Researcher: The target is large ribosomal subunit protein uL23: MSQKKEDPSPTFRRPKTLLLRRQPKYPRKSAPRRNKLDHYAIIKFPLTTESAVKKIEDNITLVFIVDVKVNKHQIKQAVKKLYDIDVAKVNTLIRPDGEKKAYVRLAPDYDALDVANKIGII

The starting minibinder is: PGSSDPEELYRIIVYILLFRYLKRMFKAGEDKKRIIRIIKKIIRRLEKELKESKNPAMKNYLIRKMKRLLRRVKA

Computed backbone of the complex, before any changes:
């Protein structure tokens, strides 16, 4: 009978169950669902190597490192919301080191002059 | 700012779309003077952005491609 009584301590950190151990210590606080903050959590960072830039130039394909748990639809929505561009297709690959790489192909036809005027490039 | 800046990446995407569009304009035989003006403006802006860039490899690559296109259009 392992008698570890650290209740009434305000922070329960001990286990005890299954018979005794194991209750999560804090309430299951659900993360916000469907927040725009999810878009940052989904996409960790873009790859910016020269080979990644070449994929953008050749096929308008962005390369991101993303959370391993997200699926293609979540990635597609995150990119649309974060960059305000349409996404044609998402392919994913899980690397042996455990990171998920996402290849996000943008919609094939954008009015590049119109977009560039809106953001002040030209 | 971290190691990636979403706004900078968005601008890079737009520059790449512009590069592809300008190549199509040139192949279609559109007004060369207009194409040259746009390319020069893009190069100037890219060079300014390069000084503060978190993605200098991407911007250097774009500058190189734009300068190469400019030479082809001027020829």

Modeller: All structures and binding effects here are predictions, drawn from scoring modelled interfaces rather than from measurement.

Researcher: What does p.Pro6Tyr/p.Ala57Lys do to the binder?

Modeller: It scores about level with the start, so neither swap is kept. In helix 1, Tyr6 trades proline's contact with target Tyr40 for target Leu82 and Tyr83. In helix 3, Lys57 forms a salt bridge with target Glu50. Together, these bring no clear gain.

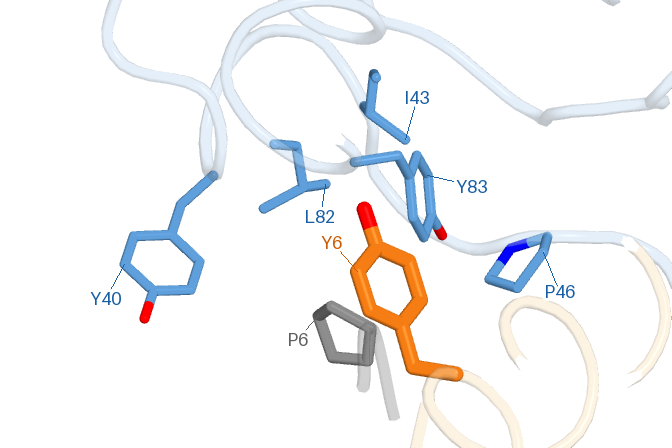
The p.Pro6Tyr swap, with the old side chain gray, the new one orange, and target residues including Tyr40, Leu82 and Tyr83 blue. Here and below, any dashes link polar atoms that lie close in one sampled model; the text goes by what most predictions agree on, which may be fewer bonds.

Researcher: And p.Ile42Ala/p.Tyr61Arg?

Modeller: This variant scores above the start and becomes the best design so far. In helix 2, Ala42 gives up packing against target Ile122 and just grazes Ile121. In helix 3, Arg61 still meets target Val53, but exchanges tyrosine's hydrogen bond to Glu57 for a salt bridge with Glu50. Either swap could be responsible.

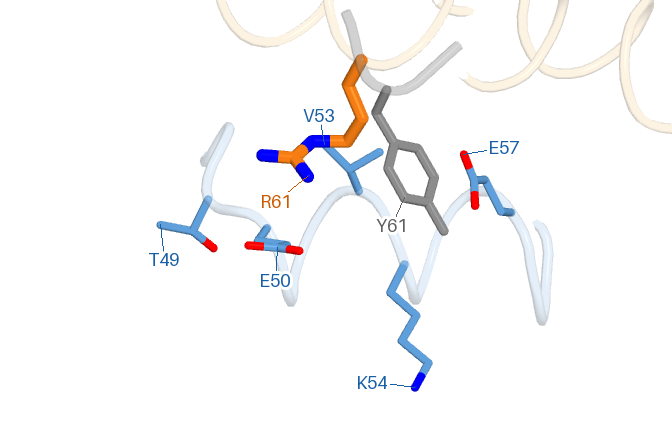
The p.Tyr61Arg swap beside target Glu50, Val53 and Glu57.

Researcher: What about p.Ile16Ala/p.Arg45Gln/p.Met58Ile?

Modeller: It scores above the best design so far, and all three carry forward. Ala16 in helix 1 still reaches target Ile56. Gln45 in helix 2 rests against target Ile121, whereas arginine bonded to the Gly120 backbone. In helix 3, Ile58 keeps target Val53 and shifts from Thr48 to Glu50. Binder Ile13 also gains target Pro46 and Ile56, so helix 1 may sit more snugly.

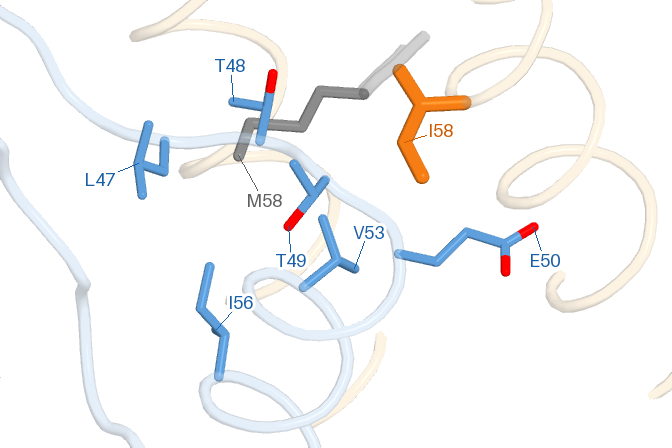
The p.Met58Ile swap with target Thr48, Glu50 and Val53.

Researcher: How does p.Tyr10Ala/p.Ala42Ile fare?

Modeller: It scores below the best design so far and is dropped. Tyr10 in helix 1 spans target Tyr83 and Ile119, while alanine reaches only Tyr83. Binder Ile42 finds no stable partner. Losing the ring's reach plausibly hurts, though the effects aren't separated.

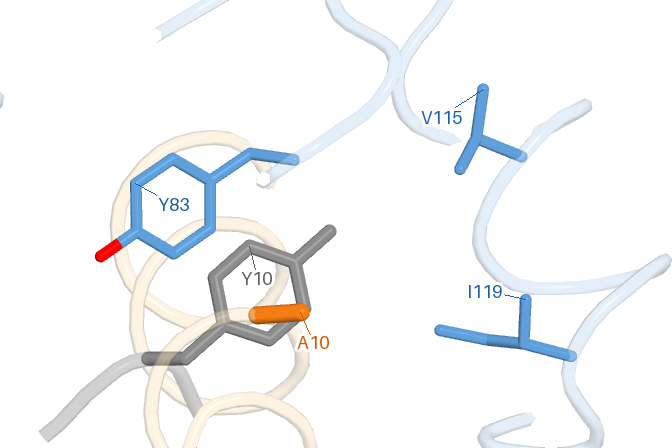
The p.Tyr10Ala swap near target Tyr83, Val115 and Ile119.

Researcher: What happens with p.Tyr10Leu/p.Arg20Leu/p.Lys41Tyr?

Modeller: The variant scores far below the best design so far, and cannot be placed reliably on the target. Previously, Tyr10 met target Tyr83 and Ile119, Lys41 in helix 2 lay against target Ile122, and Arg20 in helix 1 bonded to the target's Glu57 backbone. A leucine side chain cannot make that hydrogen bond, which may contribute.

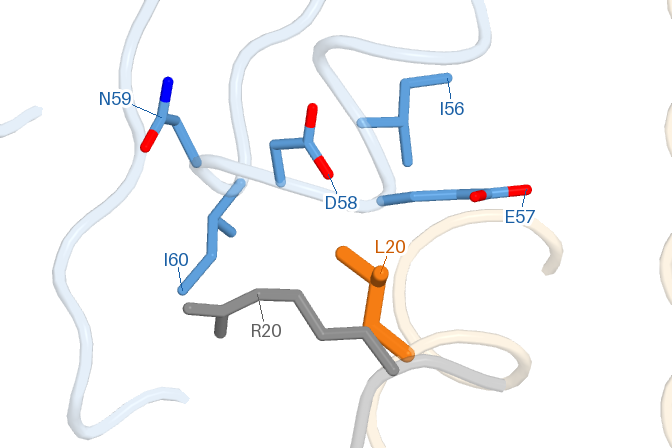
The p.Arg20Leu swap with target Glu57, Asp58 and Ile60.

Researcher: And p.Val14Arg/p.Leu18Tyr, both in helix 1?

Modeller: That pair scores far below the best design so far, leaving the binding arrangement uncertain. Val14 sat among target Val115, Ala116, Ile119 and Ile121, and Leu18 against target Leu113 and Ala116. This nonpolar patch probably has trouble accommodating a charge and extra bulk.

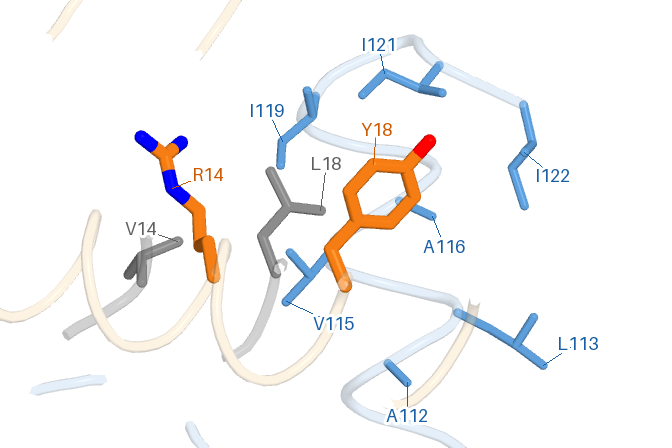
The p.Val14Arg/p.Leu18Tyr swaps with target Leu113, Val115, Ala116 and Ile119.

Researcher: What comes of p.Ile13Val/p.Leu18Asp/p.Lys65His?

Modeller: It scores far below the best design so far, with no trustworthy placement. Valine shortens a helix 1 side chain that touched target Pro46, Ile56 and Leu62, and histidine replaces the helix 3 lysine paired with target Glu57. Asp18 puts a charge where leucine met nonpolar surface. Any of these could be costly.

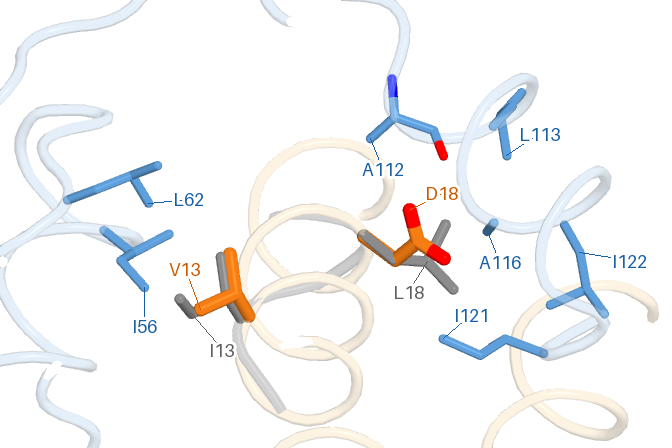
The p.Ile13Val/p.Leu18Asp swaps laid onto the earlier pose, with target Ile56, Leu62, Leu113 and Ala116.

Researcher: What does p.Arg20Pro do alone?

Modeller: It scores far below the best design so far. Arginine's contacts with target Glu57 and Ile60 vanish, and the binder sits differently, with Pro20 just brushing target Tyr83. Proline lacks a backbone amide hydrogen, so it may disturb helix 1 as well as removing those contacts.

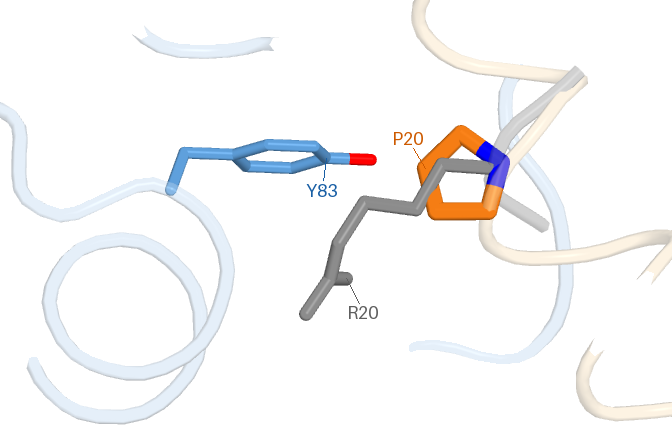
The p.Arg20Pro swap near target Tyr83, with the old binder laid onto the new pose.

Researcher: How about p.Ala16Val/p.Phe19Ala/p.Lys41Gln?

Modeller: It scores roughly even with the best design so far, which stays. Val16 keeps target Ile56 and Gln41 keeps target Ile122, while Ala19 in helix 1 loses the ring's contact with target Glu57. These positions appear fairly tolerant.

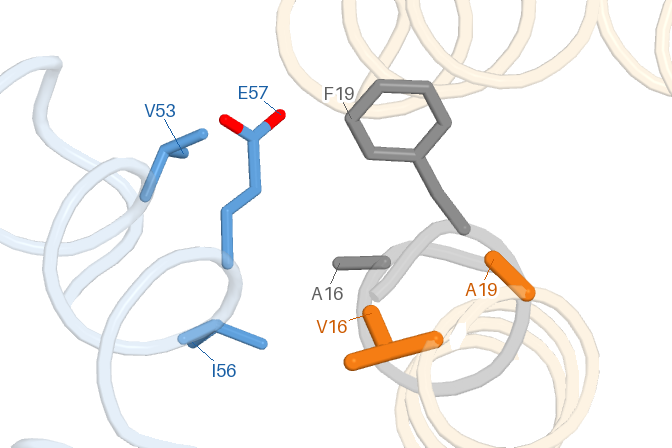
The p.Ala16Val/p.Phe19Ala swaps beside target Val53, Ile56 and Glu57.

Researcher: And p.Arg11Leu/p.Gln45Gly?

Modeller: This scores far below the best design so far, and no dependable complex emerges. Arg11 in helix 1 donated a hydrogen bond to the target's Ile119 backbone, and Gln45 leaned on target Ile121. Leucine removes that donor, while glycine removes a side chain and may loosen helix 2.

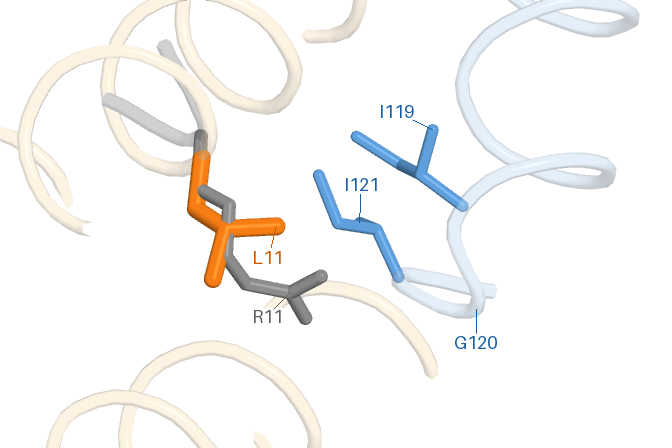
The p.Arg11Leu swap laid onto the earlier pose, with target Ile119, Gly120 and Ile121.

Researcher: Where does p.Tyr21Gln/p.Leu46Met land?

Modeller: It scores above the best design so far, and both swaps are kept. In helix 1, Gln21 preserves tyrosine's packing against target Ala112 and Leu113, and adds hydrogen bonds to Asp111 and the Ala112 backbone. Binder position 46 in helix 2 has no lasting target contact either way. The amide's bonds seem the likelier explanation, though methionine could act through the fold.

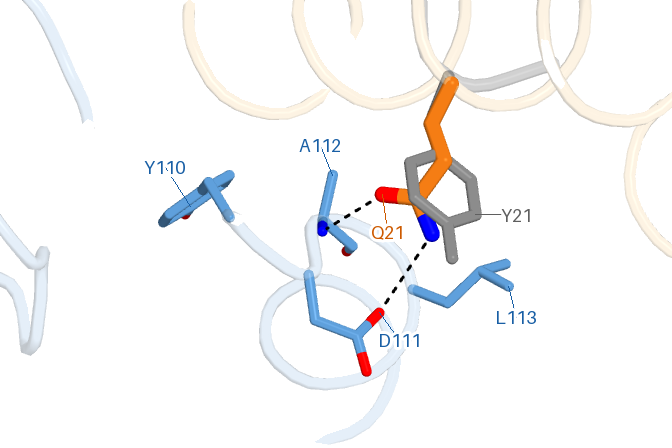
The p.Tyr21Gln swap with target Asp111, Ala112 and Leu113.

Researcher: What about p.Tyr10Ile/p.Val14Trp?

Modeller: The pair scores below the best design so far. Ile10 still touches target Tyr83, but loses a bond to its backbone and the contact with Ile119. Trp14 reaches target Ile85, Tyr110 and Ala112 while giving up Ala116 and Ile121. Its broader reach may come with a poorer fit.

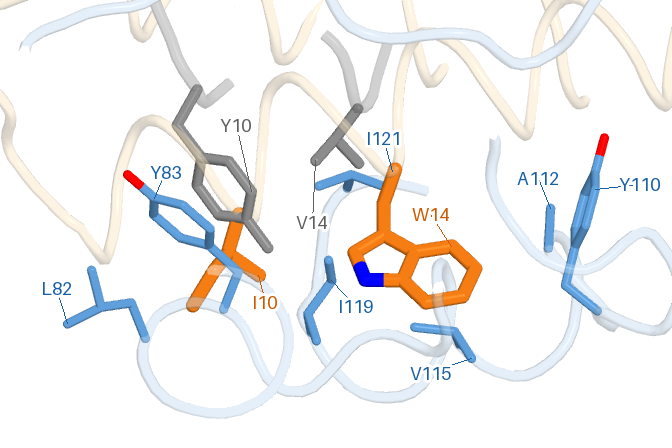
The p.Tyr10Ile/p.Val14Trp swaps among target Tyr83, Tyr110, Val115 and Ile119.

Researcher: How does p.Tyr15Thr/p.Arg20His/p.Gln45Arg compare?

Modeller: It scores below the best design so far. In helix 1, Thr15 only skims target Ile121, where tyrosine packed. His20 retains the bond to the target's Glu57 backbone, and Arg45 adds one to that of Gly120. Binder Ala16 and Leu17 both lose target Ile56, so thinner packing may outweigh the added bond.

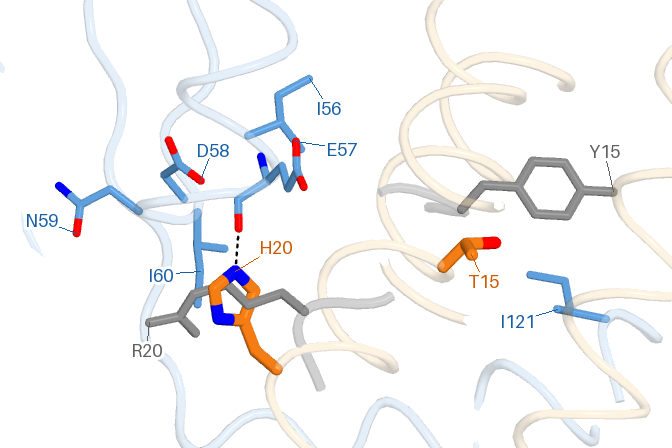
The p.Tyr15Thr/p.Arg20His swaps with target Glu57, Ile60 and Ile121.

Researcher: And p.Arg61Tyr alone?

Modeller: It scores far above the best design so far and takes its place. The restored tyrosine gives up the salt bridge with target Glu50, but lies against both Glu50 and Val53. A ring probably covers this partly nonpolar surface better. That suggests the earlier gain with Arg61 came from its companion Ala42, although the binder has changed in between.

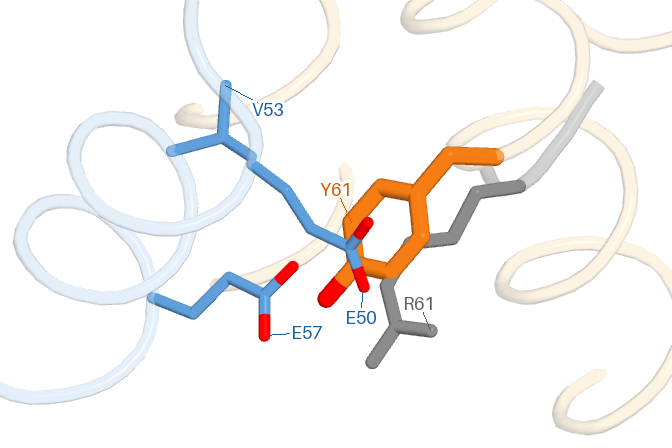
The p.Arg61Tyr swap beside target Glu50, Val53 and Glu57.

Researcher: What does p.Leu9Tyr/p.Arg20Ala/p.Ala42Leu do?

Modeller: It scores far below the best design so far. Tyr9 in helix 1 keeps target Pro46 and Thr48, and Leu42 settles against target Ile122. Ala20 loses target Ile60 and the hydrogen bonds to the Glu57 and Asp58 backbone, while binder Arg11 loses its bond to target Ile119. Those missing anchors are a plausible cause.

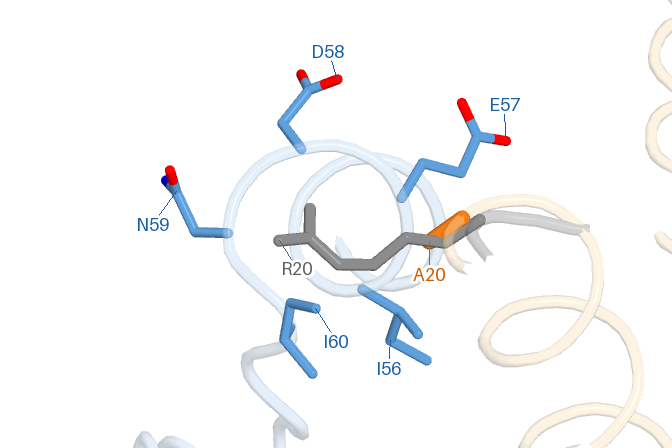
The p.Arg20Ala swap with target Glu57, Asp58 and Ile60.

Researcher: And p.Tyr10Val/p.Gln45His/p.Lys65His?

Modeller: This variant scores far below the best design so far. Val10 loses target Ile119, as does binder Arg11, and His65 makes a hydrogen bond to target Glu57 in place of a salt bridge. His45 gains a bond to the target's Gly120 backbone, apparently too little to compensate.

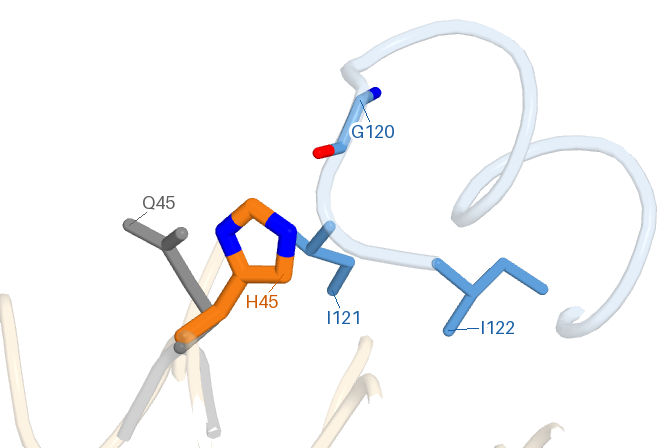
The p.Gln45His swap near target Gly120, Ile121 and Ile122.

Researcher: How about p.Ile13Val/p.Tyr15Phe/p.Ala42Trp?

Modeller: It scores far below the best design so far. Val13 keeps target Leu62 and finds Ile85, but loses Pro46 and Ile56. Phe15 leaves target Ile121, while Trp42 presses against Ile121 and Ile122. The bulky tryptophan may displace helix 1 there, though no swap is isolated.

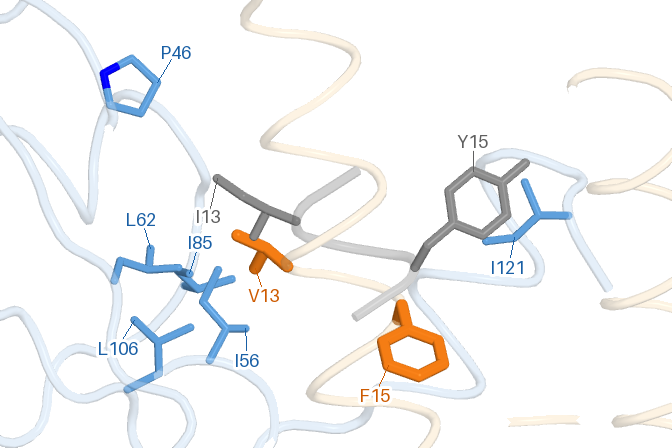
The p.Ile13Val/p.Tyr15Phe swaps with target Pro46, Ile56, Leu62 and Ile121.

Researcher: What happens with p.Arg20His/p.Lys23Arg?

Modeller: It scores about the same as the best design so far and isn't kept. His20 holds target Ile60 and the Glu57 backbone bond, but loses the bond to Asp58. One turn along, Arg23 forms a salt bridge with target Asp58, where lysine had no regular partner, possibly offsetting that loss.

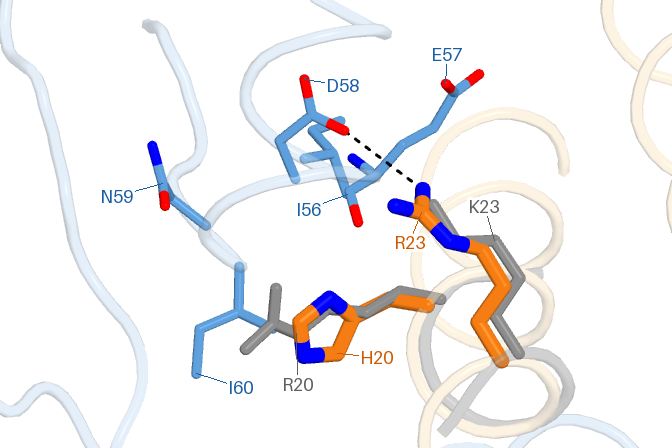
The p.Arg20His/p.Lys23Arg swaps beside target Glu57, Asp58 and Ile60.

Researcher: Which design is best overall?

Modeller: The one carrying p.Ile16Ala/p.Tyr21Gln/p.Ile42Ala/p.Arg45Gln/p.Leu46Met/p.Met58Ile, which scores far above the start and has a confidently predicted interface: PGSSDPEELYRIIVYALLFRQLKRMFKAGEDKKRIIRIIKKAIRQMEKELKESKNPAIKNYLIRKMKRLLRRVKA

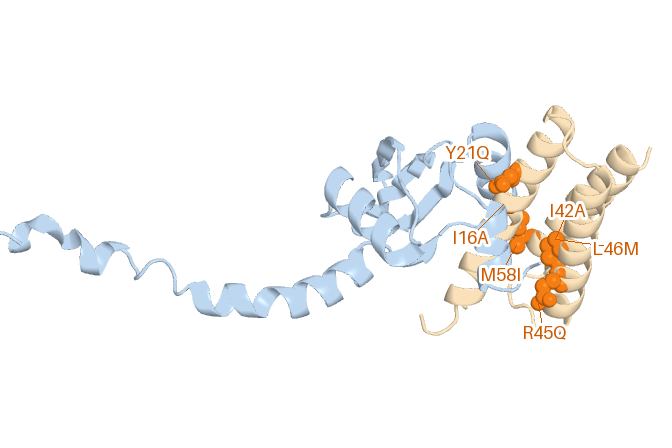
The final complex, with the target pale blue, the binder pale orange, and side chains that differ from the start as orange spheres.

Researcher: What does this target want from a binder?

Modeller: The predictions favor a nonpolar face on helix 1. Binder Ile13 meets target Pro46, Ile56 and Leu62, while Val14 and Leu18 cover the target's patch from Ala112 to Ile121. Beside them, Tyr10 spans target Tyr83 and Ile119, and Tyr15 covers Ile121.

Around that face, they favor hydrogen bonds to the target's backbone: Arg11 to Ile119, Arg20 to Glu57 and Asp58, and Gln21 to Ala112, with a further bond to target Asp111. Histidine can serve at binder position 20 alongside Arg23. Helix 2 seems to suit a small Ala42 and a neutral Gln45. In helix 3, Lys65 pairs with target Glu57, while Ile58 and Tyr61 cover target Glu50 and Val53.

The clearest preferences, each from a lone swap, are tyrosine over arginine at binder position 61 and arginine over proline at 20. Less certainly, since the swaps come in groups, the predictions disfavor charge or large rings at 14 and 18, smaller side chains at 10, 13 and 15, more bulk at 42, and loss of the hydrogen-bond donors at 11 and 20.